Designing a minibinder against an Asgard DUF433 protein

The target was a DUF433 domain-containing protein from the Asgard group, or possibly one domain of it.

Target sequence: MANNNWKAQIASKVTICHGKLCIKNTRVMLSVILDCIAEGMSEEEILKEYPSLKKGDISIALQFAASLARGETIPLKAES

Starting minibinder: SRERRRRLRRFAQNLFEKLDETALEEQGLELSEDSPYVQAIEVVYEVYGPEAAAEFVELLVEEGLLDLGDRSPEEVAEEAARIAAA

Co-folded model of the target and the binder:
């Protein structure tokens, strides 16, 4: 029953920028954030490397990845 | 190294932020002296050497920013360096 709330939160903060998933109002790719996490970077280190990100953006990237792992679809709006 | 890969990933993100729609649609298939791909690869080549430049090309492919076509990452890195030197 709570699936729609967290999907709406993700959809409000993630966009498609030139064919890549990005954090909204930035051009930072979700793949970059997820790869940084996979390589062992801390949240503090990631925010320092990509200062346009805000606290919470890393959690949004992780929640998006978890959604994909469950086979779910999150409708997103494209930006140019 | 871990520090080198971290820096190469930042270079890839920086390249993405600087690409316009035409360059992104081409995904580096046509390398020319005014290509943002050539400029970025050449910087890595000069700073970290040819092995790092090949790793950077691989990372660009991994991030979906570059299409190698029939070329290897090493071939693309060397081609970009040659174009930048001309």
């Amino acid at each position: 029953m709570a699936n729609n709330n967290w999907k709406a939160q993700i959809a409000s903060k993630v966009t498609i920028c030139h064919g890549k998933l990005c954090i909204k109002n930035t051009r930072v790719m979700l793949s970059v954030i997820l790869d940084c996490i996979a390589e062992g970077m801390s949240e503090e280190e990631i925010l320092k490397e990509y200062p346009s990100l805000k606290k919470g953006d890393i959690s949004i990237a992780l929640q998006f990845a978890a959604s994909l792992a469950r086979g779910e679809t999150i409708p997103l709006k494209a930006e140019s | 190294s871990r520090e080198r890969r971290r820096r190469l990933r930042r270079f890839a993100q920086n390249l993405f932020e600087k690409l316009d729609e035409t360059a992104l649609e081409e995904q580096g298939l046509e390398l020319s002296e005014d290509s943002p791909y050539v400029q970025a690869i050449e910087v890595v080549y000069e700073v970290y050497g040819p092995e790092a430049a090949a790793e950077f090309v691989e990372l660009l492919v991994e991030e979906g920013l570059l299409d190698l076509g029939d070329r290897s990452p090493e071939e693309v890195a060397e081609e970009a360096a040659r174009i930048a030197a001309a």

All structures and binding effects described here were computed rather than measured.

1. Lys18→Arg + Leu24→Pro came out behind the starting design in the prediction. Binder position 18 made no steady contact with either side chain, while Pro24, in the second helix, lay against target His18 as leucine had. The binder's Phe16 and Asp20 picked up contacts around His18, but its Arg9 lost a salt bridge to target Asp35 and its Gly64 lost a backbone hydrogen bond to target Lys20. Proline may have strained the helix, though the two changes could not be separated. The starting sequence remained the working design.

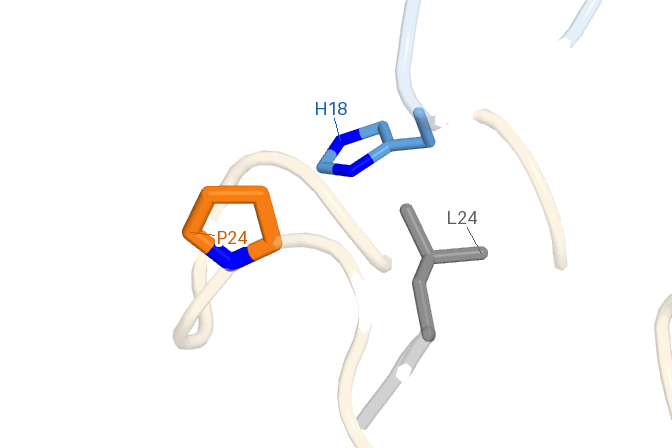
Leu24→Pro beside target His18, with the old binder laid onto the new pose, the old side chain in gray, the new one in orange and target residues in blue. Only one of the repeated predictions is pictured each time, with dashes for its possible hydrogen bonds; the discussion ignores those that don't recur across predictions.

2. With Phe16→Leu, the prediction put the variant far behind. In the working design, this ring on the binder's first helix nestled among target Cys17, Lys20, Cys22, Arg27 and Met29. The leucine variant could not be placed reliably on the target. Leucine is also hydrophobic, but it is smaller and lacks a flat face, so it probably filled this sulfur-rich patch less well.

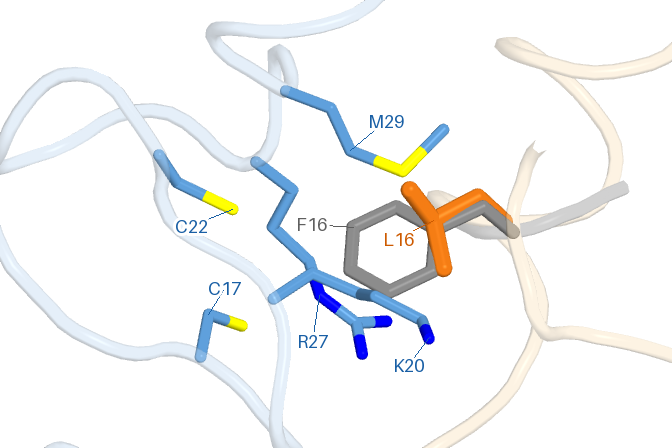
Phe16→Leu, laid onto the earlier pose, among target Cys17, Lys20, Cys22, Arg27 and Met29.

3. Tyr45→Phe finished behind the working design in the prediction. The change removed a hydroxyl group from the binder's third helix, where neither residue touched the target consistently. The contacts did not explain the result, although an effect on the binder's own fold was possible.

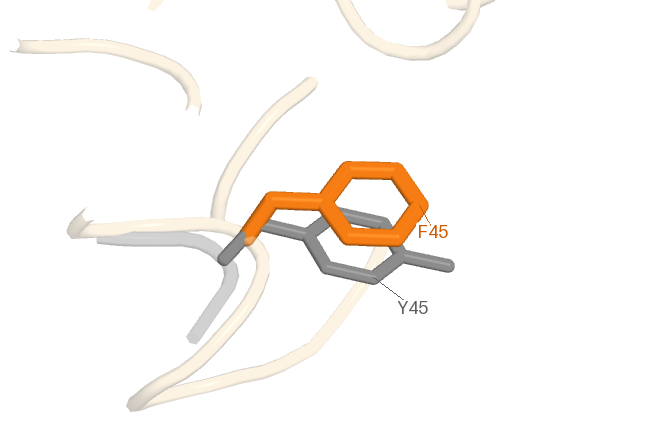
Tyr45→Phe, with no target residue near enough to be drawn.

4. Arg9→Met fell a long way behind in the prediction. From the first helix, Arg9 had rested against target Val32 and Asp35 and formed salt bridges with Asp35 and Glu39. With methionine, the model found no dependable binding arrangement. Methionine keeps a long, flexible chain but offers nothing to a carboxylate, which suggested that hydrophobic contact alone was not enough here.

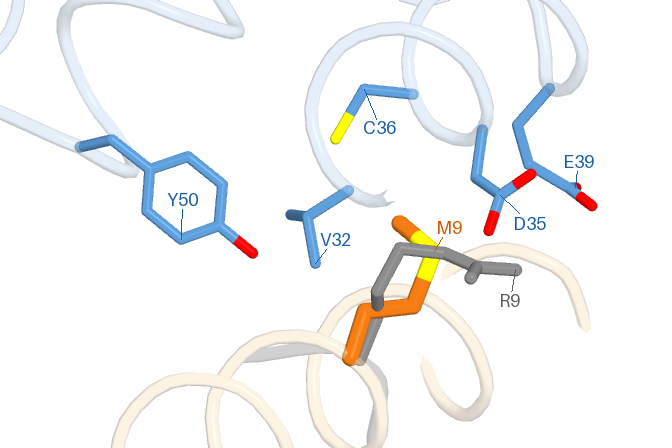
Arg9→Met near target Val32, Asp35, Cys36, Glu39 and Tyr50.

5. Arg5→Glu left the variant behind in the prediction. Arg5, near the start of the first helix, had leaned on target Glu39 and paired with its charge, whereas glutamate made no lasting contact. The binder shifted: its Arg10 reached Glu39 and its Gln13 gained contacts, while Arg6 let go of target Met41 and Glu45, and Arg9 came away from target Val32. Swapping attraction for repulsion beside an acidic surface probably prompted the move.

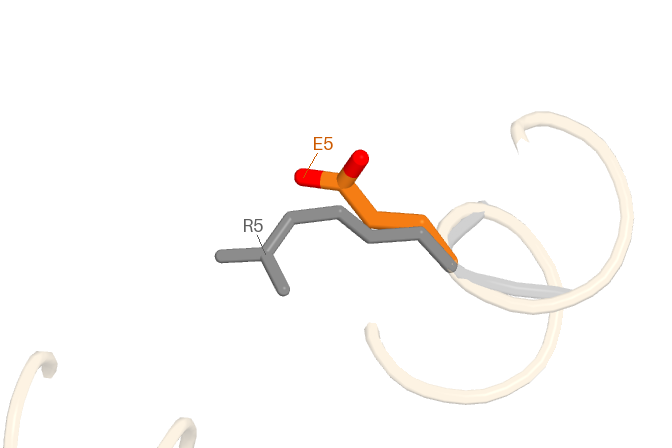
Arg5→Glu, with the old binder laid onto the new pose and no target residue near enough to be drawn.

6. For Arg9→Lys, the predicted result was far behind the working design. Lysine preserved the positive charge that had faced target Asp35 and Glu39, yet the complex had no trustworthy pose. Arginine reaches farther and ends in a flat group that can donate hydrogen bonds in several directions. Taken with the methionine variant, this suggested that the site needed arginine's shape as well as its charge.

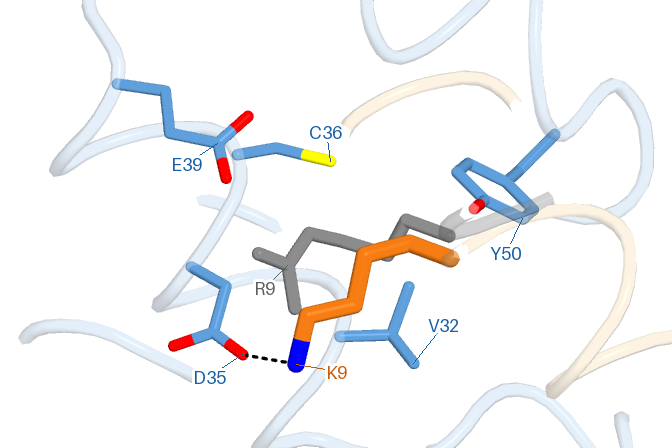
Arg9→Lys near target Val32, Asp35, Cys36, Glu39 and Tyr50.

7. Arg10→Lys + Gln13→Leu trailed by a wide margin in the prediction. Both positions lay on the binder's first helix. Arg10 had formed a salt bridge with target Glu49, while Gln13 had hydrogen-bonded to the backbone of target Arg27 and Met29 and sat against Val28 and Tyr50. No reliable complex emerged for the variant. Leucine cannot make those side-chain hydrogen bonds, which made it a plausible cause, but the lysine may also have contributed.

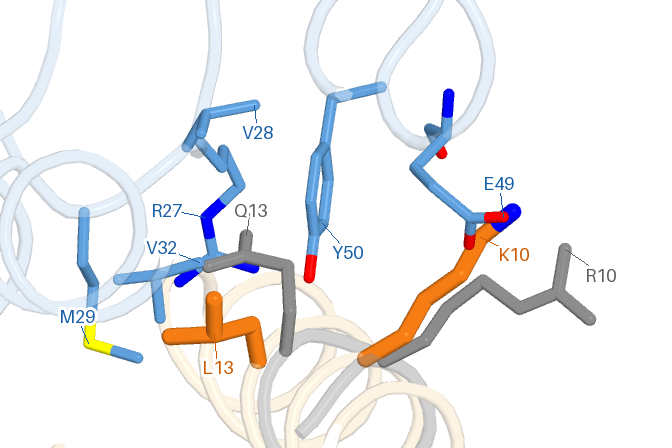
Arg10→Lys + Gln13→Leu, laid onto the earlier pose, with target Arg27, Val28, Met29, Val32, Glu49 and Tyr50.

8. The prediction placed Arg5→Trp + Leu24→Ala far behind. Tryptophan removed the charge that had paired with target Glu39, and alanine cut back the side chain that had met target His18. The binder's position on the target became uncertain. Weakening two separate parts of the interface may have been too much, but the share of each change was unknown.

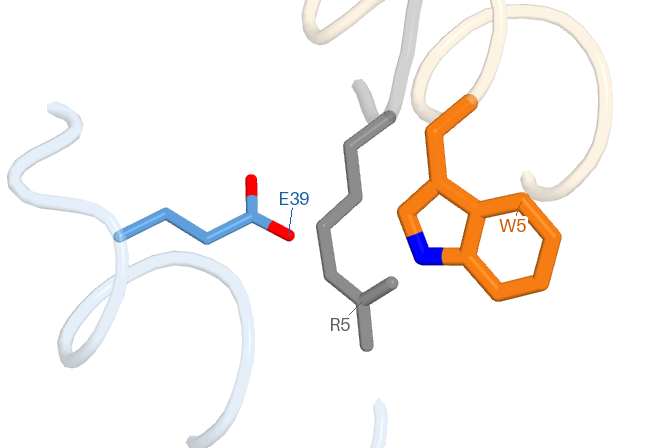
Arg5→Trp beside target Glu39.

9. Arg5→Lys came out behind in the prediction. Lysine kept both the close contact and the salt bridge with target Glu39, although the binder's Arg9 lost its salt bridge to target Asp35. Position 5 thus seemed to prefer arginine even over another positive residue, perhaps because of how it seated the helix. The contacts at that position showed no clear reason.

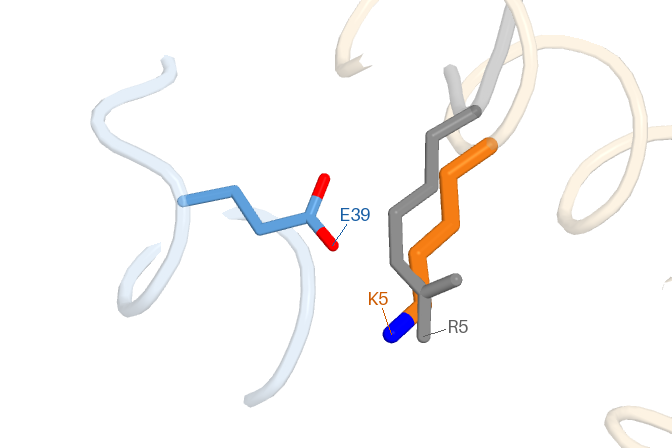
Arg5→Lys beside target Glu39.

10. Glu17→Gln + Leu24→Val ended up far behind in the prediction. Glu17, in the first helix, had made a backbone hydrogen bond with target Arg27, and Leu24 had touched target His18. The variant yielded no credible pose. Glutamine gave up a negative charge near that arginine, and valine is shorter than leucine and less suited to a helix, so either could have mattered. As in the earlier variants at position 24, a second change obscured the leucine's role.

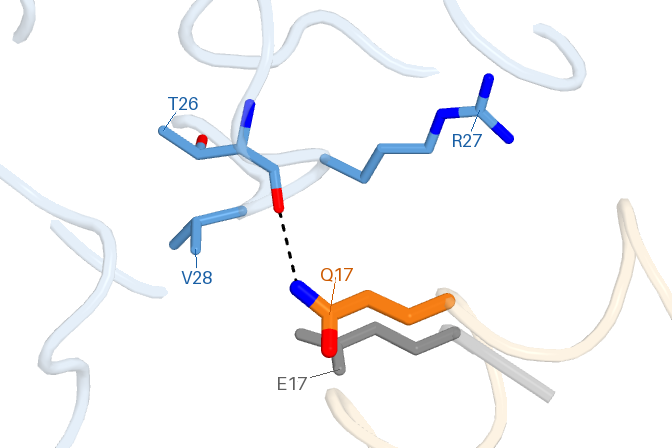
Glu17→Gln near target Thr26, Arg27 and Val28.

11. Phe16→Pro + Leu65→Lys landed far behind in the prediction. Phe16 and Leu65, the latter in a binder loop, had both made hydrophobic contact with target Met29, and without them the model could not settle on a placement. Proline removed the aromatic ring and probably disturbed the first helix, while lysine brought a charge to a nonpolar contact. This variant did not reveal what Leu65→Lys would do alone.

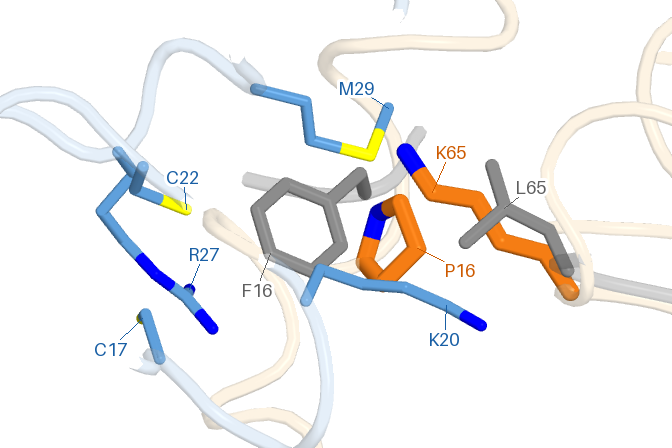
Phe16→Pro + Leu65→Lys, laid onto the earlier pose, with target Cys17, Lys20, Cys22, Arg27 and Met29.

12. Phe16→Ile put the design a long way behind in the prediction. Where phenylalanine had covered target Cys17, Cys22 and Met29 and met Lys20 and Arg27, isoleucine gave no well-defined complex. Since leucine had fared similarly, the patch appeared to need the size or flatness of the ring, beyond simple hydrophobicity.

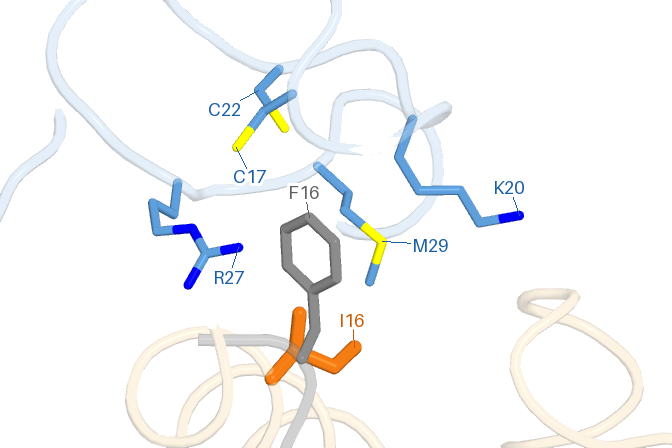
Phe16→Ile, laid onto the earlier pose, among target Cys17, Lys20, Cys22, Arg27 and Met29.

13. Leu19→Tyr was predicted to lie far behind the working design. Leu19, in the loop after the first helix, had only grazed target His18, yet the tyrosine variant could not be positioned with confidence. So faint a contact did not account for the drop. The larger side chain may have upset the binder's own loop.

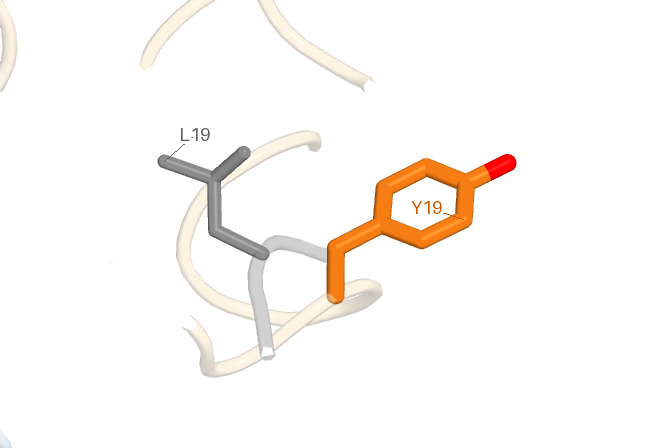
Leu19→Tyr, with no target residue near enough to be drawn.

14. Glu21→Ala + Glu63→Asp came out far behind in the prediction. Glu21, in the second helix, had just brushed target His18. Glu63, in the fourth, had hydrogen-bonded to target Ser31 while sitting close to the like charge of target Asp35. The variant's binding arrangement was left unresolved. Aspartate kept the unfavorable charge and may have been too short to reach Ser31, though the alanine's effect could not be ruled out.

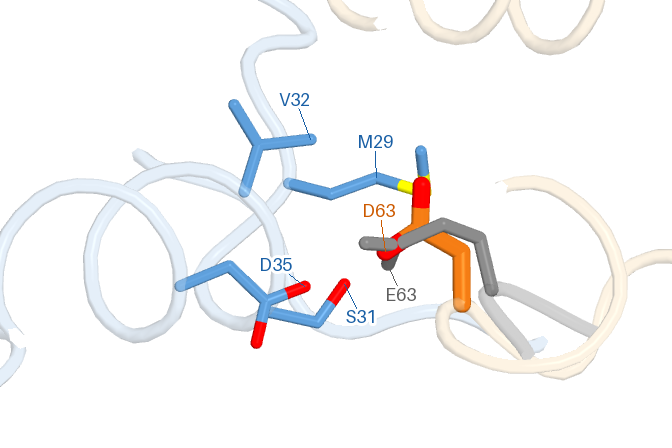
Glu63→Asp near target Met29, Ser31, Val32 and Asp35.

15. Glu63→Tyr came out ahead in the prediction. In place of glutamate's hydrogen bond to target Ser31, tyrosine lay across target Met29, Ser31, Val32 and Asp35 and hydrogen-bonded to Asp35. The gain probably came from covering nonpolar surface while turning a repulsion into a favorable polar contact. The binder's Arg10 also met target Tyr50. Arg9 lost its salt bridge to Asp35, so that link was evidently dispensable in this setting. This variant became the working design.

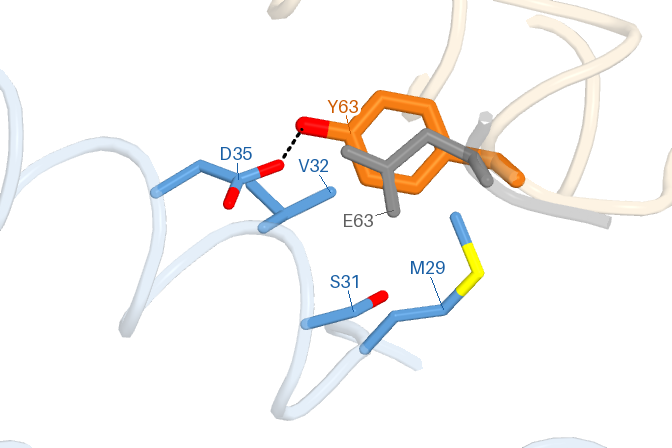
Glu63→Tyr with target Met29, Ser31, Val32 and Asp35.

16. Glu62→Lys + Asp70→Gly, added to the Tyr63 design, moved ahead of it in the prediction. Glu62, in the fourth helix, had made no steady contact in that design, whereas Lys62 formed a salt bridge with target Asp35. Loop position 70 had no regular contact before or after. Elsewhere, the binder's Arg9 gained contact with target Cys36 and its Arg6 drew away from target Glu49. The new salt bridge was a plausible explanation, but both changes made the binder less negative and neither was tested alone. Both were carried forward.

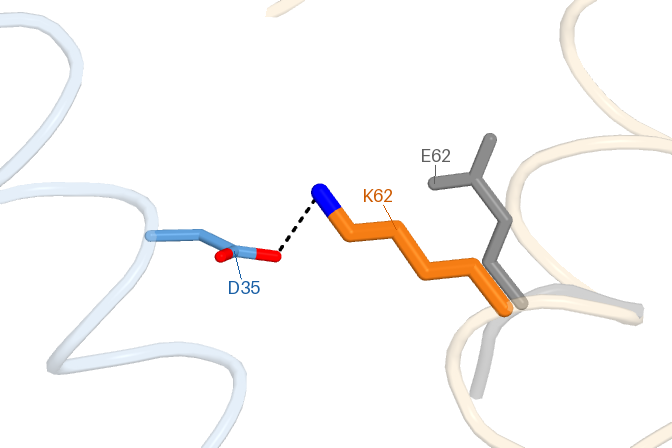
Glu62→Lys beside target Asp35.

The best design overall combined Glu62→Lys + Glu63→Tyr + Asp70→Gly. It came out far ahead of the starting design in the prediction, with a confidently modelled interface.

Final minibinder: SRERRRRLRRFAQNLFEKLDETALEEQGLELSEDSPYVQAIEVVYEVYGPEAAAEFVELLVKYGLLDLGGRSPEEVAEEAARIAAA

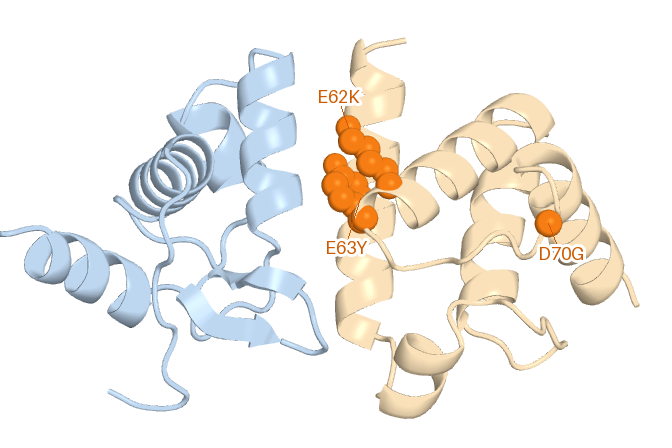
The whole final complex, with the target in pale blue, the binder in pale orange and side chains that differ from the start as orange spheres.

For this target, the predictions favored a first helix that brought positive charge to the acidic surface and an aromatic ring to the cysteine patch. The clearest preferences were for the binder's Arg9, against target Val32, Asp35, Cys36 and Glu39, and its Phe16, among target Cys17, Lys20, Cys22, Arg27 and Met29. Arginine was also preferred at position 5, facing target Glu39. Binder Arg10 paired with target Glu49, Gln13 hydrogen-bonded to the target backbone, and Leu24 met target His18. These seemed worth keeping, although they were only changed in pairs.

On the fourth helix, the predictions favored tyrosine at position 63 and, less certainly, lysine at 62, both engaging target Asp35. They argued against acidic residues facing Asp35 or Glu39, lysine as a stand-in for Arg5 or Arg9, and smaller aliphatic residues in place of Phe16. They also counselled care with binder Leu19 and Tyr45, where changes set the design back despite little or no contact with the target.